Engineer: The target is an ABC transporter substrate-binding protein from Sphingobium, possibly just one domain of it. What is the site like?

Analyst: It spans one face of a helix, the neighbouring strands and a loop. Every structure and binding change here is a computational prediction, not an observation.

Engineer: The target sequence is: MKKWLLSSCLLLMACGALPRDPEGSYQSITRNHVMRIGVVAPESDFGRRPAALLLNRLSQVTGARPRIVTGATEPLFQALERGDLDLVLTPLDPKTPWAAQVALSPAIAARGEGERRMQYHAAMRNGENRWIMEVEAAARDVAEPGAAS

The starting design, a 92-residue minibinder, is: GLEEILKMDDERKAEALLRMVERAGGDDDAALRTELILAFAKYDDENTREVIREFVRRFGGSPRFRKLIDDAVEALADPDQRRRIREFVAAQ

Folding the sequences together gives this model.
Amino acid sequence: MKKWLLSSCLLLMACGALPRDPEGSYQSITRNHVMRIGVVAPESDFGRRPAALLLNRLSQVTGARPRIVTGATEPLFQALERGDLDLVLTPLDPKTPWAAQVALSPAIAARGEGERRMQYHAAMRNGENRWIMEVEAAARDVAEPGAAS
Amino acid sequence: GLEEILKMDDERKAEALLRMVERAGGDDDAALRTELILAFAKYDDENTREVIREFVRRFGGSPRFRKLIDDAVEALADPDQRRRIREFVAAQ
């Protein structure tokens, strides 16, 4: 009886076991009530609507409010890698060379077709797997139809 | 609310403002605040500036929406950006 209960608890712990954040991103966000967000300053309104839904969803889940900096993609990705930001919101084309240096959410918006298709993503510091899990779940919840295609 | 936004003369501005308010659901202040934050983050874009101008002009007299505007400005980390946007909002 108790062996079966412990096995069930381990299964629940494994199924509900939270990925770790070696640098403590999720813990810092939930403790400090602030998400540090980089927004790539695009020429258009592309992705703004689903990005707003994403941030609102993450605020509901974490109890944190966004704190926003704007900039170009490469400086923001460098800040993300240093741990100065928790998230970067950006359009990316499929061949963007920075994509290998960060963790990307599923696309939350898309425009164009074929090789010119642009998608809109949230980027996270690699390895912060609890934070990545939360962002990926929120991104799936808010993604526009067809964004991942 | 939405009907007044749809009566804007500039079709492009009306549609952008409508998308902002529709995303928020009209009654969800947290979602609308987030929309404003991202609009303010894109302040240098002229189309975004026009959407912000129309929002402030139509809704900025309401204490509820004035609070949302103020909270959204405070979300911007750069104090120079906050100052520029406050000056822009105050001029409307």

The first round is A41R. The binder's Ala41, in helix 2, only grazes the target's Ile68 and Thr70. Does the change tend to improve or spoil binding?

Analyst: It is predicted to spoil it badly. No reliable bound arrangement emerges, probably because a long, charged arginine has too little room against the target's strands.

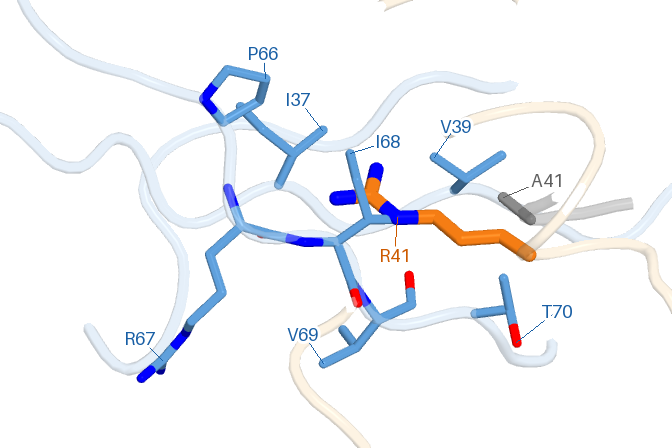
A41R laid onto the earlier pose near the target's Val39, Ile68 and Thr70, with the old side chain gray, the new one orange and target residues blue. Throughout, dashed lines are the polar contacts of just the one model drawn; the text counts only contacts that most of the models share.

Engineer: How does binding shift, if at all, with A41Q at that same lightly touching position?

Analyst: It shifts far downward in the prediction, again without a dependable pose. Glutamine is neutral, so size or polarity seems a likelier problem than charge alone.

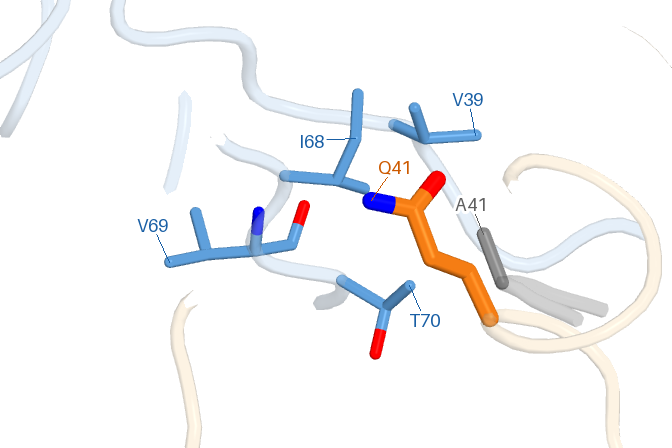
A41Q laid onto the earlier pose beside the target's Val39, Ile68 and Thr70.

Engineer: The binder's Glu35, in helix 2, forms a salt bridge with the target's Arg48 and rests against its Ala52. Does E35L strengthen the hold?

Analyst: No, predicted binding gets weaker, and the binder's placement becomes uncertain. Leucine removes a negative charge that plausibly suits the target's neighbouring Arg48 and Arg49.

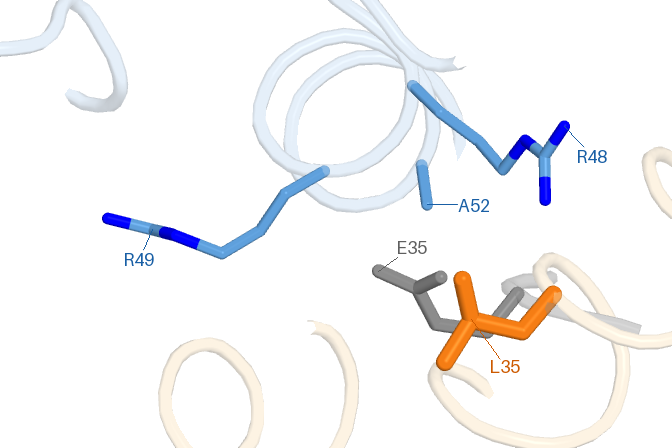
E35L with the target's Arg48, Arg49 and Ala52.

Engineer: Also in helix 2, the binder's Leu38 nestles against the target's Arg48, Ala51, Ala52 and Leu55. Does L38I help or hurt?

Analyst: It is predicted to hurt a great deal, leaving no convincing pose. Isoleucine is just as hydrophobic but branches right beside the backbone, which may fit this patch poorly and is less favorable in a helix.

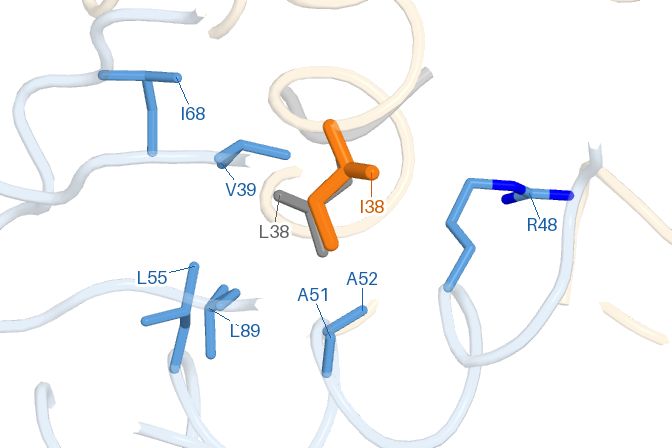
L38I laid onto the earlier pose among the target's Arg48, Ala51, Ala52 and Leu55.

Engineer: This round pairs R19V with I37L. The binder's Arg19, in helix 1, has no lasting target contact, while its Ile37, in helix 2, leans on the target's Ile68. Which way does binding move?

Analyst: Downward, by prediction, with no trustworthy pose. Leucine may meet the target's Ile68 differently, or valine may unsettle helix 1, but the two effects can't be separated.

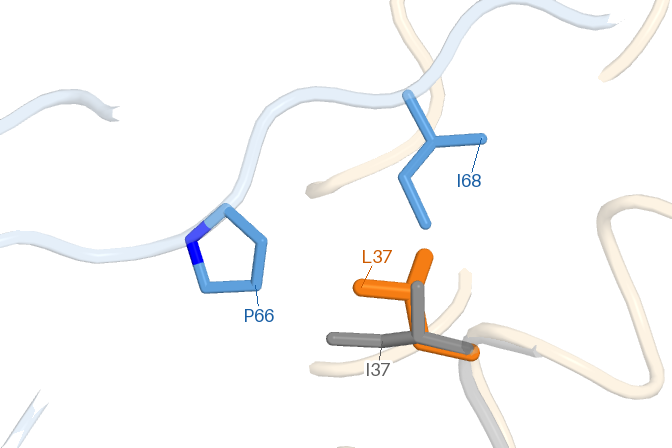
I37L near the target's Pro66 and Ile68.

Engineer: The binder's Leu76, in the loop after helix 4, also touches the target's Ile68. Does L76I tighten the grip?

Analyst: No, the modelled grip weakens and the docking becomes unclear. Moving the branch toward the backbone could disturb this stretch, where the binder's Ala75 and Ala77 make backbone hydrogen bonds with the target's Ile68.

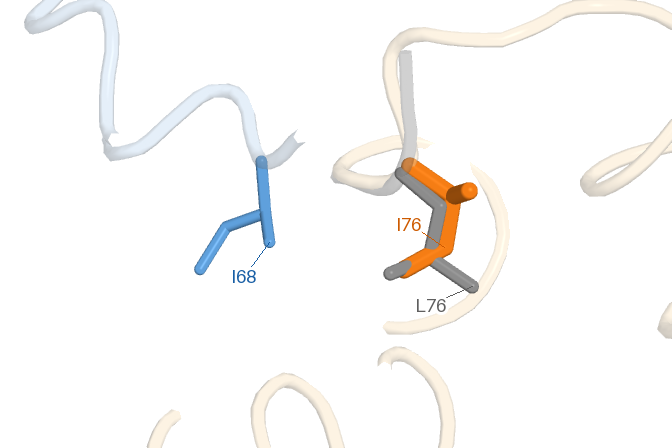
L76I beside the target's Ile68.

Engineer: Take R19Y with A77F. The binder's Arg19 has no regular target partner, and its Ala77 lies against the target's Arg67 as well as making that backbone bond. Does the pair improve or spoil binding?

Analyst: It is expected to spoil it severely, and no credible pose is found. A phenylalanine ring might crowd the edge of the target's strand, though the tyrosine could also be responsible.

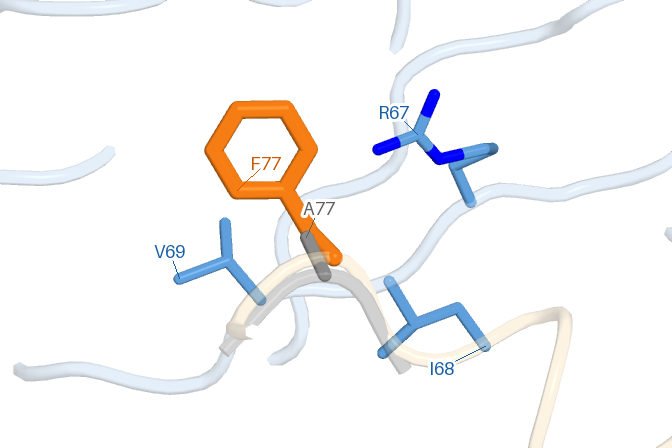
A77F by the target's Arg67, Ile68 and Val69.

Engineer: Now L38M with K42E, both in helix 2. The binder's Leu38 sits against the target's helix, and its Lys42 touches the target's Pro42 and hydrogen-bonds to the backbone of its Ser44. How does binding shift?

Analyst: It shifts upward in the prediction, so this becomes the baseline. The pose moves, and Met38 keeps the target's Arg48, Ala51 and Ala52, loses Leu55, and reaches Val39 and Leu89. Glu42 still touches the target's Pro42 but trades the Ser44 bond for packing and a salt bridge with Arg48. That arginine also pairs with the binder's Glu3 and gives up its bridge to Glu35. The binder's Thr34 gains contact with the target's Asn56 and a hydrogen bond to the backbone of Ala52. A flexible, unbranched methionine and an acid beside an arginine both make sense, but neither can take the credit alone.

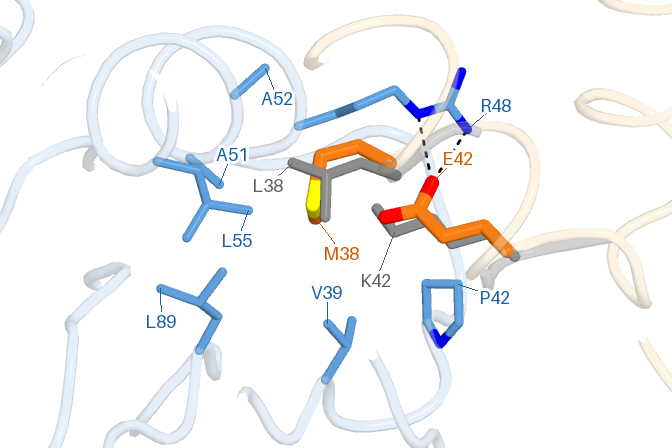
L38M and K42E with the target's Val39, Pro42, Arg48, Ala52 and Leu89.

Engineer: Besides that hydrogen bond, the binder's Thr34 in helix 2 contacts the target's Ala52, Leu55 and Asn56. Does T34S strengthen binding?

Analyst: Yes, predicted binding strengthens, and the change joins the baseline. Ser34 keeps the target's Ala52 and Asn56 but loses Leu55 and the hydrogen bond. The binder's Met38 now reaches that Leu55, and its Ala41 meets the target's Val39. Removing a methyl group may let the helix settle more snugly.

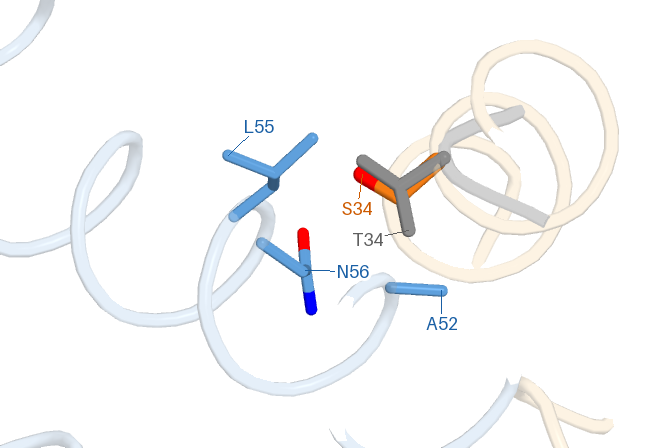
T34S with the target's Ala52, Leu55 and Asn56.

Engineer: The binder's loop residue Asp78 just brushes the target's Ile68. Is D78E likely to help or harm?

Analyst: It seems to do neither in the prediction, so the baseline keeps Asp78. Glu78 finds no stable target contact, which suggests this side chain contributes little. Elsewhere, the binder's Arg19 comes up against the target's like-charged Arg49.

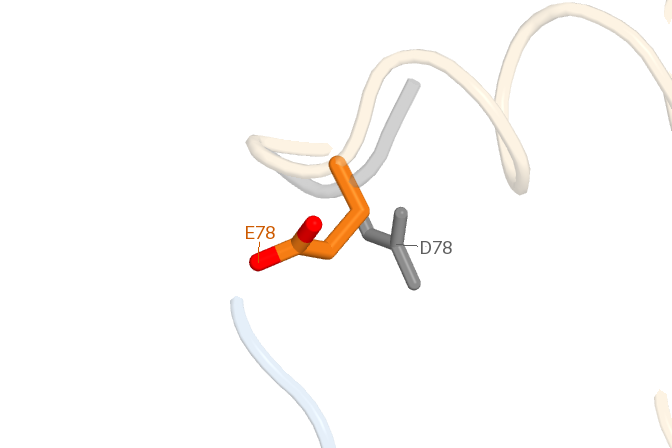
D78E, with no target residue close enough to draw.

Engineer: The binder's Ala39, in helix 2, hardly reaches the target's Arg48. What shift, if any, comes with A39H?

Analyst: Computed binding shifts upward, and His39 is carried forward. It lies against the target's Arg48 and hydrogen-bonds to it, probably because histidine offers reach and an acceptor nitrogen that alanine lacks. In helix 1, the binder's Arg12 gains a salt bridge with the target's Asp45, and its Arg19 rests on the target's Arg49 despite their like charges.

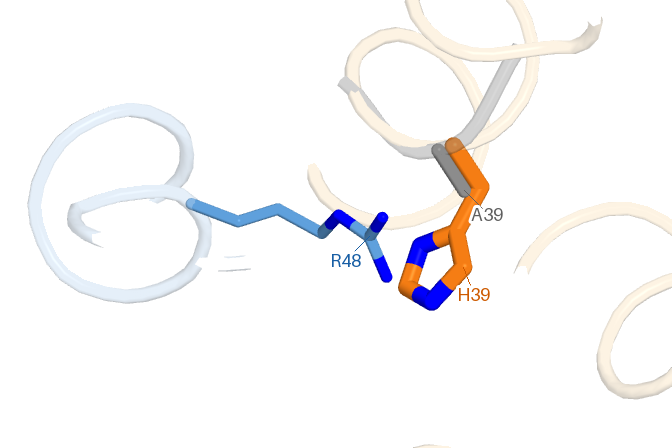
A39H beside the target's Arg48.

Engineer: Consider L76V with R82I. The binder's Leu76 contacts the target's Ile68, and its Arg82, in helix 5, sits near the target's similarly charged Arg67. Does the pair strengthen the hold?

Analyst: No, the predicted hold gets much weaker. Val76 scarcely reaches the target's Ile68, although the binder's Ala41 now touches it, and Ile82 has no consistent target contact. The binder's Arg12 and Arg19 lose their partners, and its Glu3 nears the target's Asp45, another acid. Valine branches early like isoleucine, so the round echoes L76I, but R82I may share the blame.

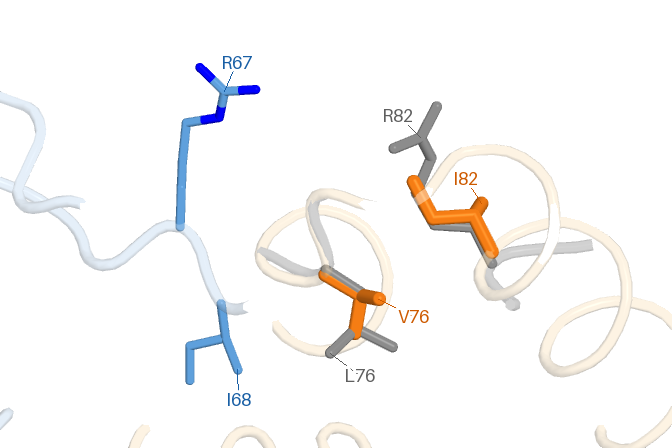
L76V and R82I with the target's Arg67 and Ile68.

Engineer: In this baseline, the binder's Glu35 only rests against the target's Ala52. Does E35R improve or spoil binding?

Analyst: It is predicted to spoil it heavily, with no settled pose. Arginine would bring positive charge close to the target's Arg48 and Arg49. Together with E35L, this suggests the acid is useful even without a direct salt bridge.

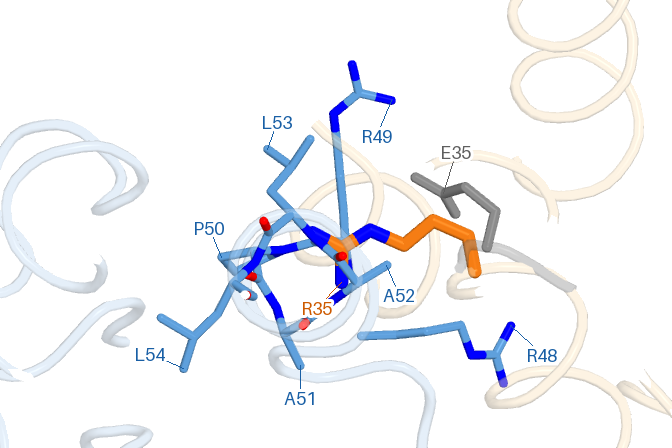
E35R laid onto the earlier pose near the target's Arg48, Arg49 and Ala52.

Engineer: Neither the binder's Asp9, in helix 1, nor its Asp44, in a loop, stays in touch with the target. How does binding respond to D9P with D44G?

Analyst: Predicted binding falls steeply. Neither new residue holds a target contact, yet the binder's Arg12 and Arg19 lose the target's Asp45 and Arg49. The cause is probably indirect: proline could distort helix 1, glycine could loosen the loop, or both.

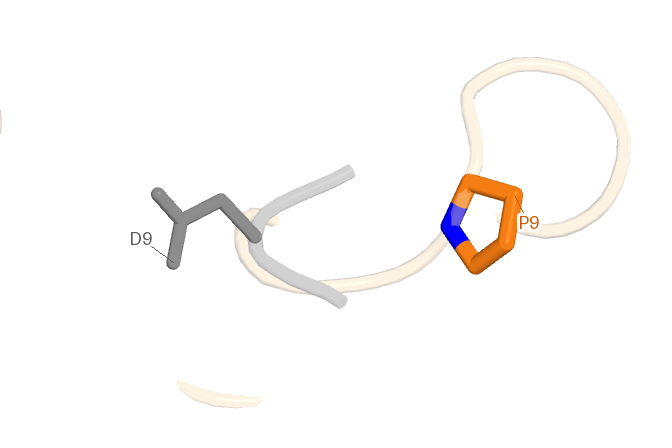
D9P, with the old binder laid onto the new pose and no target residue close enough to draw.

Engineer: The binder's Ala77 still touches the target's Arg67 and pairs backbones with its Ile68. Does A77L make binding stronger?

Analyst: No, it is predicted to get weaker. Leu77 keeps both interactions and adds packing against the target's Ile68, so the contacts don't explain the decline. With the round containing A77F, it hints that bulk is unwelcome here.

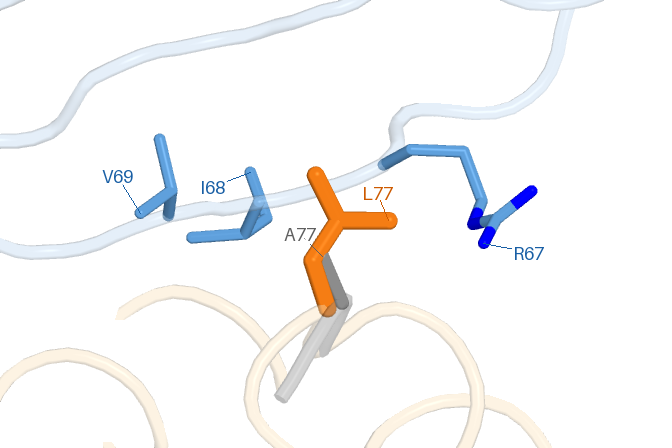
A77L with the target's Arg67, Ile68 and Val69.

Engineer: Which design comes out best overall?

Analyst: The one carrying T34S, L38M, A39H and K42E. It is predicted to bind far better than the start, with a confidently modelled interface. Its sequence is: GLEEILKMDDERKAEALLRMVERAGGDDDAALRSELIMHFAEYDDENTREVIREFVRRFGGSPRFRKLIDDAVEALADPDQRRRIREFVAAQ

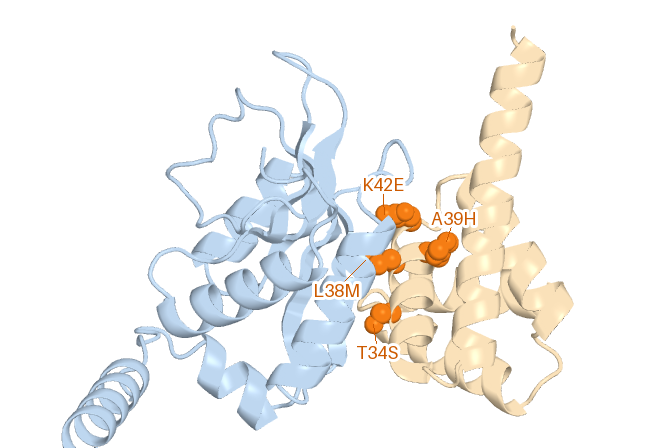
The whole final complex, with the target pale blue, the binder pale orange and side chains that differ from the start as orange spheres.

Engineer: So what does this target want from a binder?

Analyst: The predictions favor a helix 2 with a long, flexible hydrophobic side chain at position 38, where methionine reaches the target's Val39, Leu55 and Leu89, flanked by small residues, Ser34 and Ala41. Around the target's Arg48 they favor acids and hydrogen-bond acceptors: the binder's Glu42, His39 and Thr48, with Glu35 nearby. Met38 and Glu42 are supported only as a pair. The other anchor is the target's Ile68, met by the binder's Ile37 and Leu76 and the backbones of its Ala75 and Ala77.

In the binder, the predictions argue against long polar side chains at 41, branching beside the backbone at 38 or 76, bulk at 77, and losing or reversing the charge at 35. They also suggest caution with proline or glycine away from the interface, where a change can cost contacts elsewhere.